# Reading an antibody interface on a molybdopterin converting factor

A lone tryptophan sits on a strand of the small subunit of molybdopterin converting factor from Actinomycetes. It belongs to a site that also takes in neighbouring strands, stretches of helix and a tail ending in two glycines. This protein is our target, and the binder is an antibody Fv.

Target sequence: MAVVTVRYWAGAKRAAGVDHEMLAADTVGRLRAVLAERPALLQLSVVASFLVDGQRAHDTTALGDGAEVDVLPPFAGG

Starting antibody: VH: EVQLVQSGAEVKKPGSSVKVSCKASGGTFSRLAISWVRQAPGQGLEWMGVINLLFDTINYAQKFQGRVTITADESTSTAYMELSSLRSEDTAVYYCARTDDKHFDPFALHYWGQGTLVTVSS VL: NFMLTQPHSVSESPGKTVTISCTRSSGDDIYAVVQWYQQRPGSAPTTVIYDDDKRLSGVPDRFSGSIDSSSNSASLTISGLKTEDEADYYCQSADFSAGIAVFGGGTKLTVL

Structure prediction before any mutation:
């Protein structure tokens, strides 16, 4: 199970209560599920966009140890 | 150094179109979000739309839906805004503005162009 | 959509502190943050505050931003006012679900 740095942007920081944190997940889809387990992040987890090491990601995207994951609030068209 | 340089002033007739360019330098163009904002004489700022190059998305304010087209050319690091069916109330200064290329909130307008005056008159 | 309401004008003496308010009319967009822009007469806007309370590089630390969630409002505070601070100030936020941004109506700051 990879340990990744998760960074939150815009009002997602407010929902998370931190600017960044370390979480364990081996895919973006698994990370989304980890976020969904926290009530404050449930709404965000459903709709968020993700970057992995600066690149657009999908739920099937694999996460390696030390990956940087950016969690972005949803926006129309994206 | 970050710089946004816009095309020069234009005078247009009602019913025509205008296309304003915005050349971005500094940072990585493909990671930017570029917004267009206008300001009619004596008025406040009015957001028109954004192209988010990182996510390949485009959003428009409802007021301009159907009349505005925002595009970008990555080979020249230039964004464009085209406004069609011009009316006299479209007379304004049109600004482009961009994000910092390491900031992923597309609605943060960190840097601004100099503005382009578009005058619509008979 | 939502609206951002700012006072039309504020004035204060050099050396003093002024606060400009920005109140969001409605909505529960928990993801939105507030930006603040300065526009001197005849000039393009420049960014002062982004992400609620962060100063753009080069902005003096006498400019600060804050949020009051209980009143659904943001504030721009300028301490140690200088005559060069005389400008129009705009707040701006977003509706992430609609994918749009909205500006406040602007506040004219006069330094007397």
């Amino acid at each position: 199970m990879a340990v990744v740095t998760v960074r939150y942007w815009a009002g997602a920081k407010r929902a998370a209560g931190v600017d960044h944190e370390m979480l364990a997940a081996d895919t973006v889809g698994r990370l989304r599920a980890v976020l969904a387990e926290r009530p404050a992040l449930l709404q965000l987890s459903v709709v968020a966009s993700f970057l992995v090491d600066g690149q657009r990601a999908h739920d099937t995207t694999a996460l390696g140890d030390g990956a940087e994951v950016d969690v972005l609030p949803p926006f129309a068209g994206g | 150094e970050v710089q946004l340089v816009q095309s020069g002033a234009e005078v247009k007739k009602p019913g025509s179109s205008v296309k304003v360019s915005c050349k971005a330098s500094g940072g990585t163009f493909s990671r930017l979000a570029i917004s267009w904002v206008r300001q009619a004489p004596g008025q406040g700022l009015e957001w028109m739309g954004v192209i988010n190059l990182l996510f390949d998305t485009i959003n428009y304010a409802q007021k301009f839906q159907g009349r505005v087209t925002i595009t970008a050319d990555e080979s020249t690091s230039t964004a464009y805004m085209e406004l069609s069916s011009l009316r006299s109330e479209d007379t304004a200064v049109y600004y482009c503005a961009r994000t910092d290329d390491k900031h992923f909130d597309p609605f943060a307008l960190h840097y601004w162009g100099q503005g382009t005056l578009v005058t619509v008159s008979s | 959509n939502f609206m951002l309401t700012q006072p039309h004008s504020v004035s204060e003496s050099p050396g003093k502190t002024v606060t400009i308010s920005c109140t969001r009319s409605s909505g529960d967009d928990i993801y939105a943050v507030v930006q603040w822009y300065q526009q001197r007469p005849g000039s393009a806007p420049t960014t002062v505050i982004y992400d609620d309370d962060k100063r753009l590089s080069g902005v003096p630390d006498r400019f600060s931003g804050s949020i009051d969630s209980s009143s659904n409002s943001a504030s721009l505070t300028i301490s140690g006012l200088k005559t060069e601070d005389e400008a129009d100030y705009y707040c701006q936020s977003a509706d992430f679900s609609a994918g749009i941004a909205v500006f406040g109506g602007g506040t004219k700051l006069t330094v007397l």

All structures and outcomes here are computed predictions, plausible but unchecked by any measurement.

Antibody residues carry H: for the heavy chain or L: for the light chain, and are numbered sequentially along each chain. Target residues, such as that tryptophan, W9, have no prefix. Each variant is made from and compared with the baseline, the best design so far.

At the start, the heavy chain covers the strand residues W9, L51 and L72 and reaches along the tail from F75 to G77. The light chain meets the helix carrying K13 and R14, as well as a nonpolar patch formed by L44, P73 and P74.

## The light chain and the target's helices

The first variant, L:Y31F, is predicted to leave binding about the same. In CDR-L1, the tyrosine lies against L44, P73 and P74 and hydrogen bonds to the backbone of L44. Phenylalanine lacks the hydroxyl for that bond, but keeps the packing and a backbone hydrogen bond with G11, and adds V47. The loss and gain may cancel, and the baseline stays as it is.

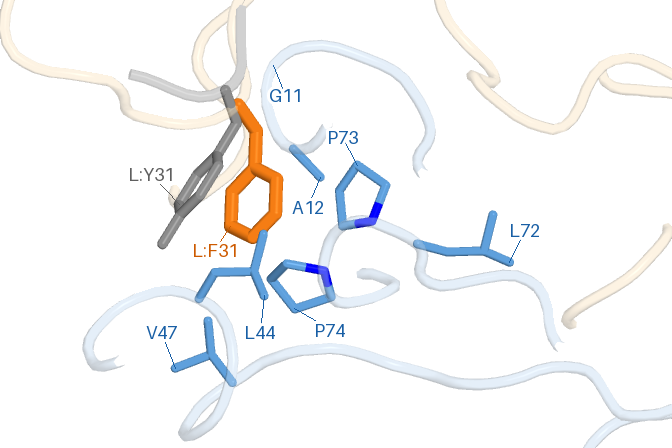
L:Y31F near G11, L44, V47, P73 and P74, with the old side chain in gray, the new one in orange and target residues in blue. Dashes in these pictures mark polar contacts in a single prediction; the description keeps to bonds found in a majority of the models.

With L:D52S, predicted binding is essentially unchanged, and the edit is not kept. The CDR-L2 aspartate forms a salt bridge with R14, whereas serine makes no lasting contact. Elsewhere, H:T57 leaves G77. The bridge seems to contribute little, as often happens when water competes for charged groups.

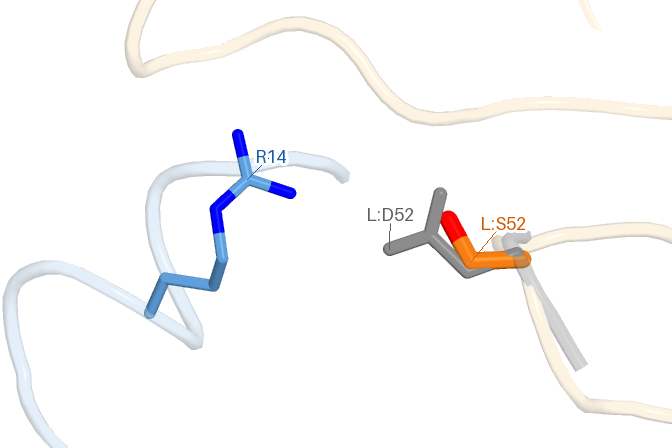
L:D52S beside the target's R14.

The pair L:V33T/L:A98L also makes no appreciable difference to predicted binding. Threonine is close to valine in shape and rests on A10 just as valine does. In CDR-L3, leucine only grazes A76, like the alanine before it. Neither edit is adopted.

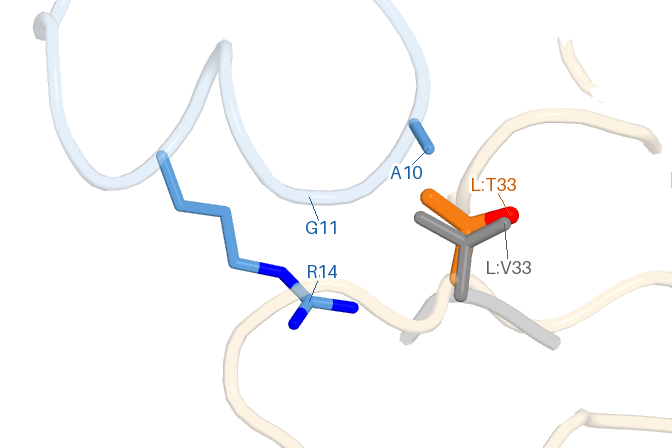
L:V33T with A10, G11 and R14.

For L:K54Q, binding is expected to stay level. The CDR-L2 lysine sits near the target's K13, another positive charge, and neutral glutamine removes that pairing without forming a stable contact of its own. Any repulsion is probably mild. The starting design remains the baseline.

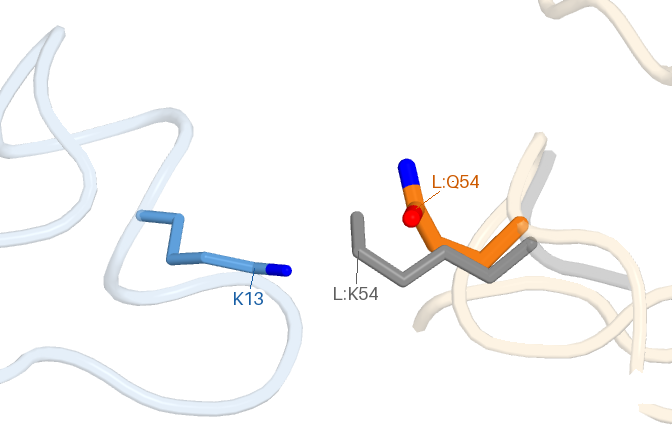
L:K54Q and the target's K13.

H:T57R/L:D51Y is predicted to impair binding and is dropped. The light-chain tyrosine gives up a salt bridge with K13 to lie against W9, A10 and K13, with hydrogen bonds to the latter two. The heavy-chain arginine loses threonine's contact with G77 and merely brushes F75.

New salt bridges join L:D53 to K13 and L:K54 to D19, but H:F55 leaves S49 and L:I30 loses its backbone hydrogen bond to R14. The gains apparently fail to repay the losses, though either edit could be responsible.

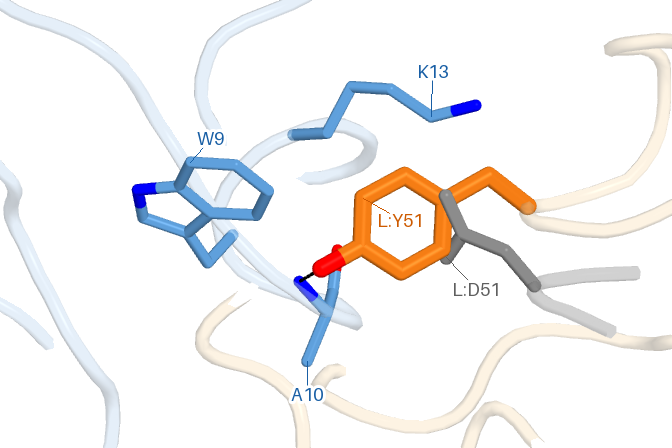
L:D51Y against W9, A10 and K13.

## The heavy chain at the tail and the tryptophan

The single edit H:I58Y is predicted to improve binding, and it enters the baseline. Isoleucine at this CDR-H2 position has no persistent contact with the target. Tyrosine settles against the terminal G78, and their backbones form a hydrogen bond, while H:T57 lets go of G77.

Glycine has no side chain, so a flat ring can approach its backbone closely. Isoleucine could in principle make the same backbone bond, which suggests that the ring helps by holding the tail in place.

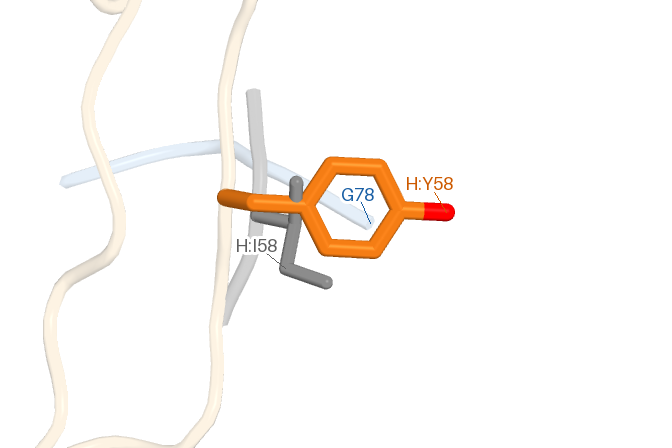
H:I58Y next to G78 at the target's C terminus.

In CDR-H3, H:K102L/H:H103I impairs predicted binding and is set aside. Little changes locally: position H:102 still skims W9, and H:103 still presses against it. Farther away, H:F55 loses contact with L51. That loss may matter, but the contacts at the edited positions do not explain the result.

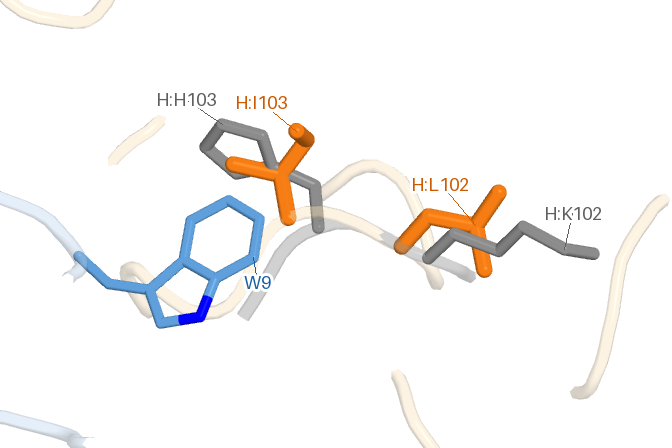
H:K102L and H:H103I beside W9.

## The L44 patch and the tail

Combining L:Y31F/L:G99P is predicted to improve binding, and both edits are carried forward. In the baseline containing H:Y58, the packing of L:Y31 is limited to P73. Phenylalanine nestles among A12, L44, A48, L72, P73 and P74, keeping the backbone bond with G11. L:I30 gains Q43 and L44, L:F96 trades A10 for P74, and H:N52 leaves F75.

The proline itself hardly reaches A76, though it may stiffen CDR-L3 and help the ring seat in these nonpolar surroundings. Since L:Y31F alone is neutral in the starting design, the gain cannot be assigned to either edit.

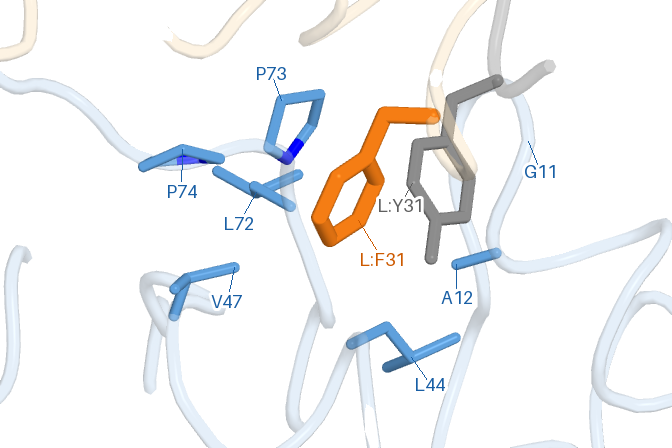
L:Y31F among G11, A12, L44, L72, P73 and P74.

H:H103Y/L:F31Y is expected to impair binding, so the baseline holds. The heavy-chain tyrosine contacts W9, as histidine does. The restored light-chain tyrosine hydrogen bonds to the L44 backbone and touches Q43, but gives up A12, A48, L72 and P74. H:F55 also loses its backbone bond to R56, and H:D105 leaves A10. Satisfying the hydroxyl at L:31 may draw the ring out of its snug position, although H:H103Y could share the blame.

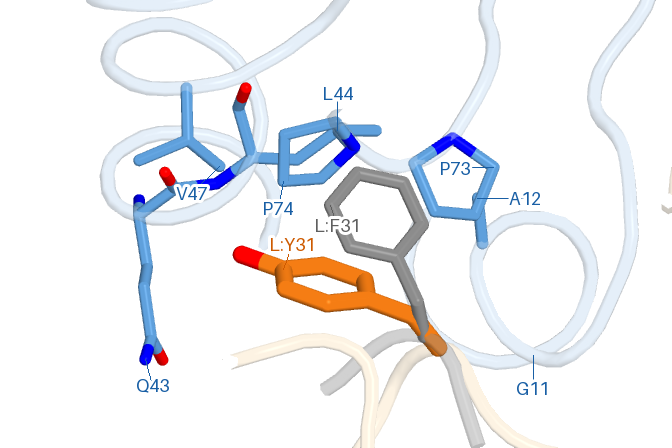
L:F31Y with G11, A12, Q43, L44, P73 and P74.

Predicted binding is greatly impaired by H:Y58A/L:A32W, which is discarded. Alanine loses both the packing and the hydrogen bond at G78. Tryptophan keeps the backbone bond that L:A32 makes to R14, but its bulk earns no new contact. Nearby, L:F31 loses A48 and L:F96 slips from P74 to A10. A released tail and a crowded CDR-L1 may both contribute.

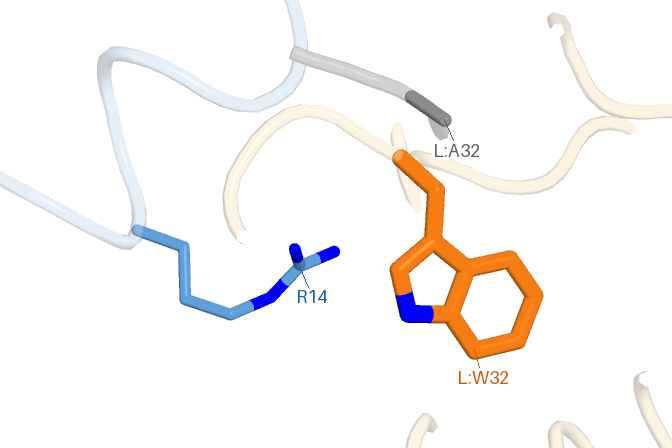
L:A32W alongside R14.

Two returns to starting residues, H:Y58I/L:F31Y, are predicted to impair binding and are not retained. Isoleucine releases G78. Tyrosine regains its bond to the L44 backbone and touches V47, but loses A12, A48 and L72, while L:I30 comes away from Q43 and L44. A new salt bridge between H:D56 and R56 does not appear to compensate.

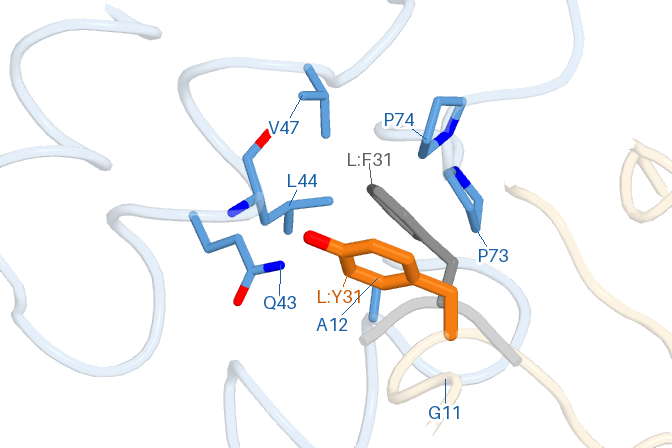
L:F31Y near G11, A12, L44, V47, P73 and P74.

H:D105E/L:F31R is predicted to impair binding severely, and the baseline stands. The antibody shifts on the target. Glutamate stays on A10 and adds a hydrogen bond to its backbone, but arginine abandons the whole nonpolar patch and the G11 bond, making only a backbone hydrogen bond to R14. H:F55 also loses L51 and its bond to R56. The cost of burying a charge among leucines, alanines and prolines is a likely cause, though the arginine is not tested alone.

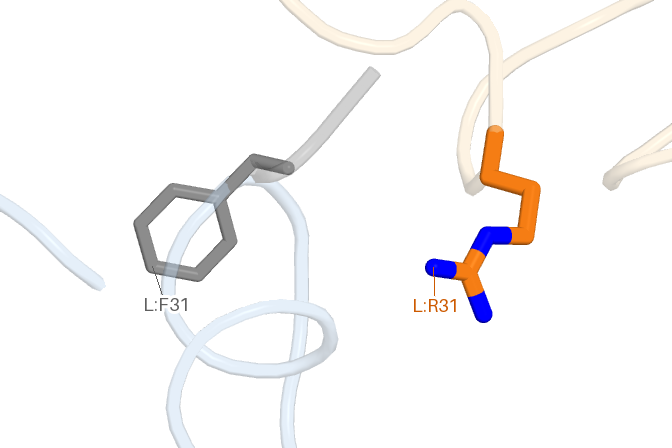
L:F31R, with the old binder laid onto the new pose.

L:F31G/L:V33T impairs binding in the prediction and goes no further. Glycine preserves the backbone bond with G11 but has nothing to put in place of the ring, and L:I30 loses its bond to R14. Threonine still rests on A10. Because L:V33T also appears in an earlier neutral pair, the vacated patch is the likelier cause.

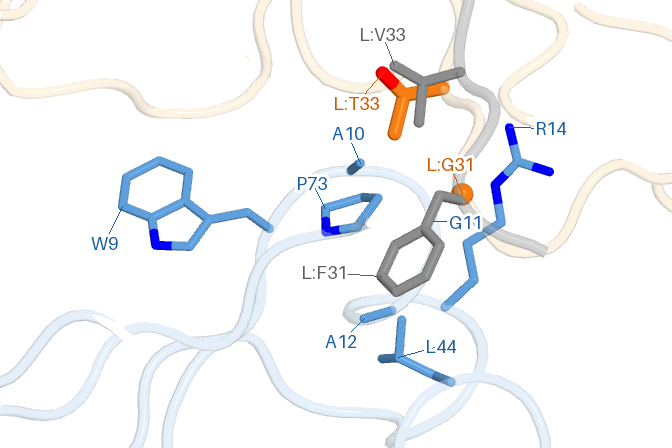
L:F31G and L:V33T with A10, G11, A12, R14, L44 and P73.

The heavy-chain pair H:Y58I/H:H103Y is predicted to impair binding, leaving the baseline in place. Tyrosine takes over histidine's contact with W9, while isoleucine again fails to hold G78. This mirrors the gain from H:I58Y alone, so the lost tail contact could account for the result. The separate effect of H:H103Y remains unknown.

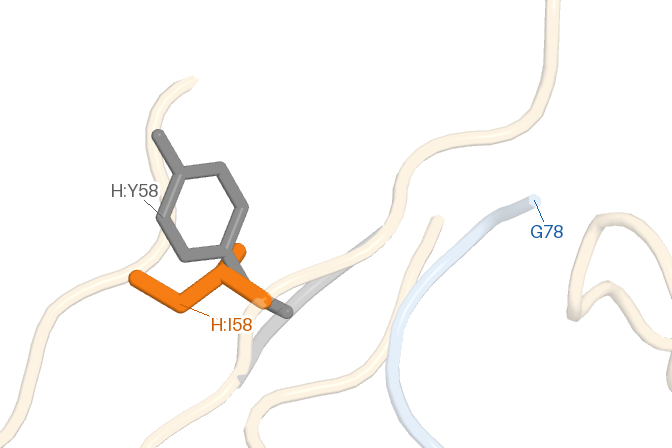
H:Y58I and the target's G78.

## The strand face and its surroundings

With H:F104H/L:A94S, binding is predicted to improve, and the pair joins the baseline. Histidine covers the same strand residues as phenylalanine: W9, L51, D70 and L72. Position L:94 has no stable target contact before or after. The visible change is around F75, which loses H:F55 and gains H:V50, H:N52 and H:T57.

A polar ring may suit the neighbourhood of the acidic D70, or serine may adjust the antibody's loops from within. The contacts do not settle which edit matters.

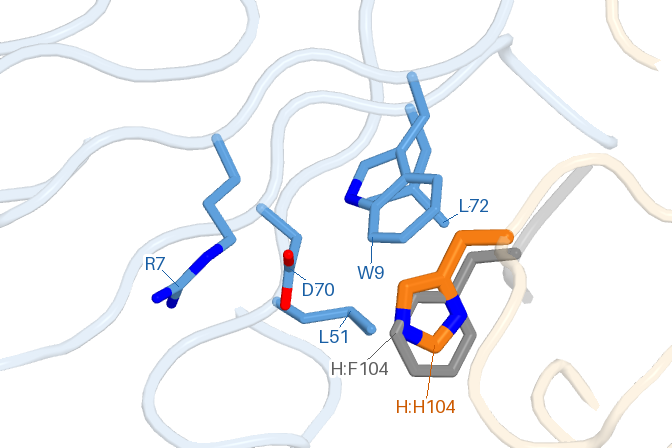
H:F104H over R7, W9, L51, D70 and L72.

H:Y58K/L:F31L is expected to impair binding sharply and is not taken up. Lysine makes no lasting contact with the tail. Leucine retains the G11 bond and touches A12, L44 and P73, but misses A48, L72 and P74, and L:I30 loses L44. Being nonpolar may not be enough at L:31, although the simultaneous loss of G78 obscures leucine's share.

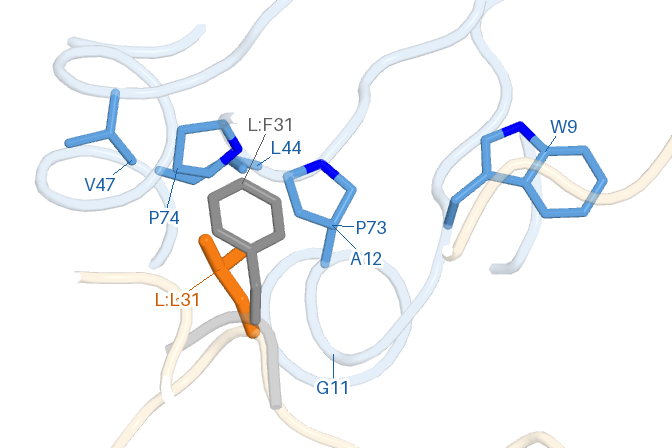
L:F31L among G11, A12, L44, V47, P73 and P74.

For L:I30W/L:V33F, the prediction is greatly impaired binding, and neither edit is kept. In the baseline, L:I30 lies against Q43 and L44 and bonds through its backbone to R14, while L:V33 sits on A10. The variant cannot be placed reliably on the target, so its contacts are unknown. Large rings on both sides of L:F31 may simply not fit.

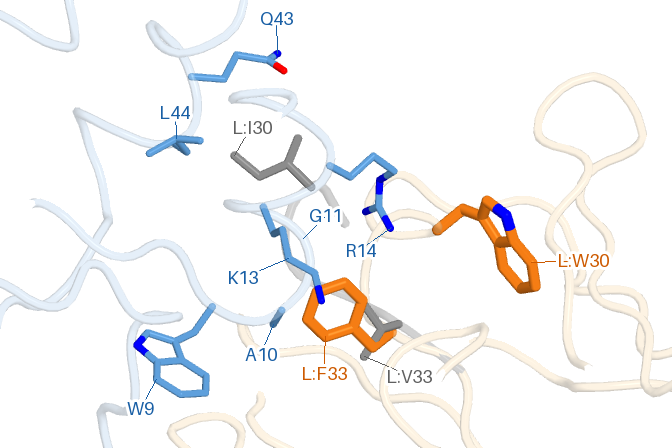
L:I30W and L:V33F laid onto the earlier design's pose, near A10, R14, Q43 and L44.

H:V50M/H:Y58H is predicted to impair binding, so the baseline is unchanged. Histidine preserves both the packing and the backbone bond at G78. Methionine, however, loses valine's contact with F75, and H:N52, H:T57 and H:F107 also part from that ring as H:F55 returns to it. Disruption around F75 is a plausible cause, but histidine may also be a poorer partner for the tail.

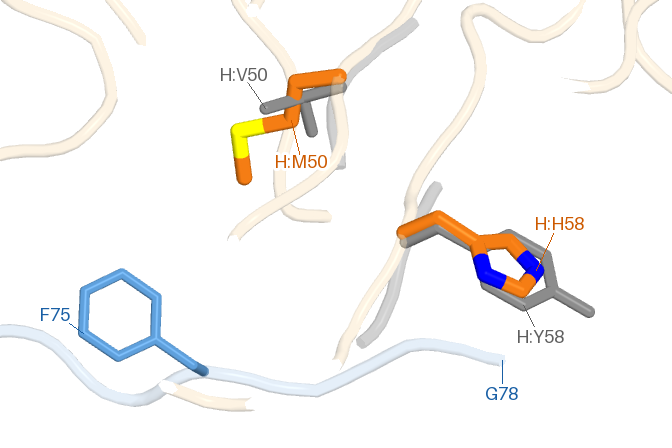
H:V50M and H:Y58H with F75 and G78.

## The whole interface

The best design carries H:I58Y/H:F104H/L:Y31F/L:A94S/L:G99P. Together, these edits are predicted to improve binding greatly over the start, and the interface is modelled with confidence.

Final antibody: VH: EVQLVQSGAEVKKPGSSVKVSCKASGGTFSRLAISWVRQAPGQGLEWMGVINLLFDTYNYAQKFQGRVTITADESTSTAYMELSSLRSEDTAVYYCARTDDKHHDPFALHYWGQGTLVTVSS VL: NFMLTQPHSVSESPGKTVTISCTRSSGDDIFAVVQWYQQRPGSAPTTVIYDDDKRLSGVPDRFSGSIDSSSNSASLTISGLKTEDEADYYCQSSDFSAPIAVFGGGTKLTVL

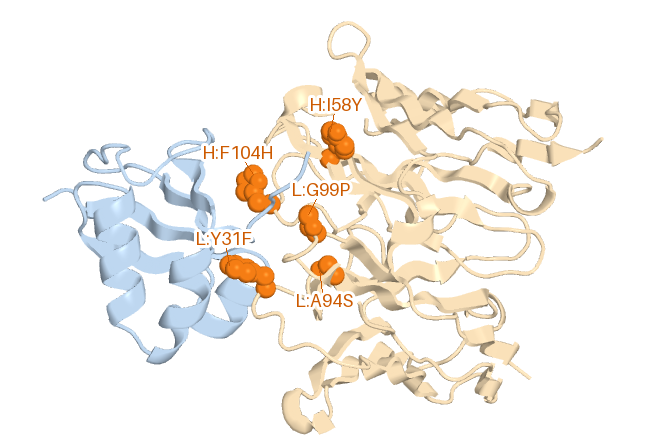
The final complex, with the target in pale blue, the binder in pale orange and side chains that differ from the start as orange spheres.

## What this target wants from a binder

The predictions favor a binder that holds both the tail and the nonpolar patch beside L44. At the tail, tyrosine at H:58 has the clearest support, since it improves predicted binding on its own. Every variant that replaces it fares worse, although each includes another edit. At the patch, the favored residue is phenylalanine at L:31, in the company of L:P99. From that setting, variants with tyrosine, leucine, glycine or arginine all cover less of the patch and fall behind, again alongside second edits.

On the strands, the preferred design puts histidines at H:103 and H:104 against W9, with the latter arriving together with L:S94. H:L54 and H:F55 supply nonpolar cover for L51. The target's F75 is surrounded by H:V50, H:N52, H:T57, H:P106, H:F107 and L:P99, an arrangement that looks worth preserving even though most of its members are not tested.

Charge around K13 and R14 offers less leverage: removing the L:D52 salt bridge or the like charge at L:K54 leaves predicted binding about the same. Aspartate at L:51 is the safer choice, given the paired variant that replaces it. Above all, the predictions argue against releasing G78, emptying the L44 patch or putting a charge into it, and crowding L:30, L:32 and L:33 with large aromatic side chains.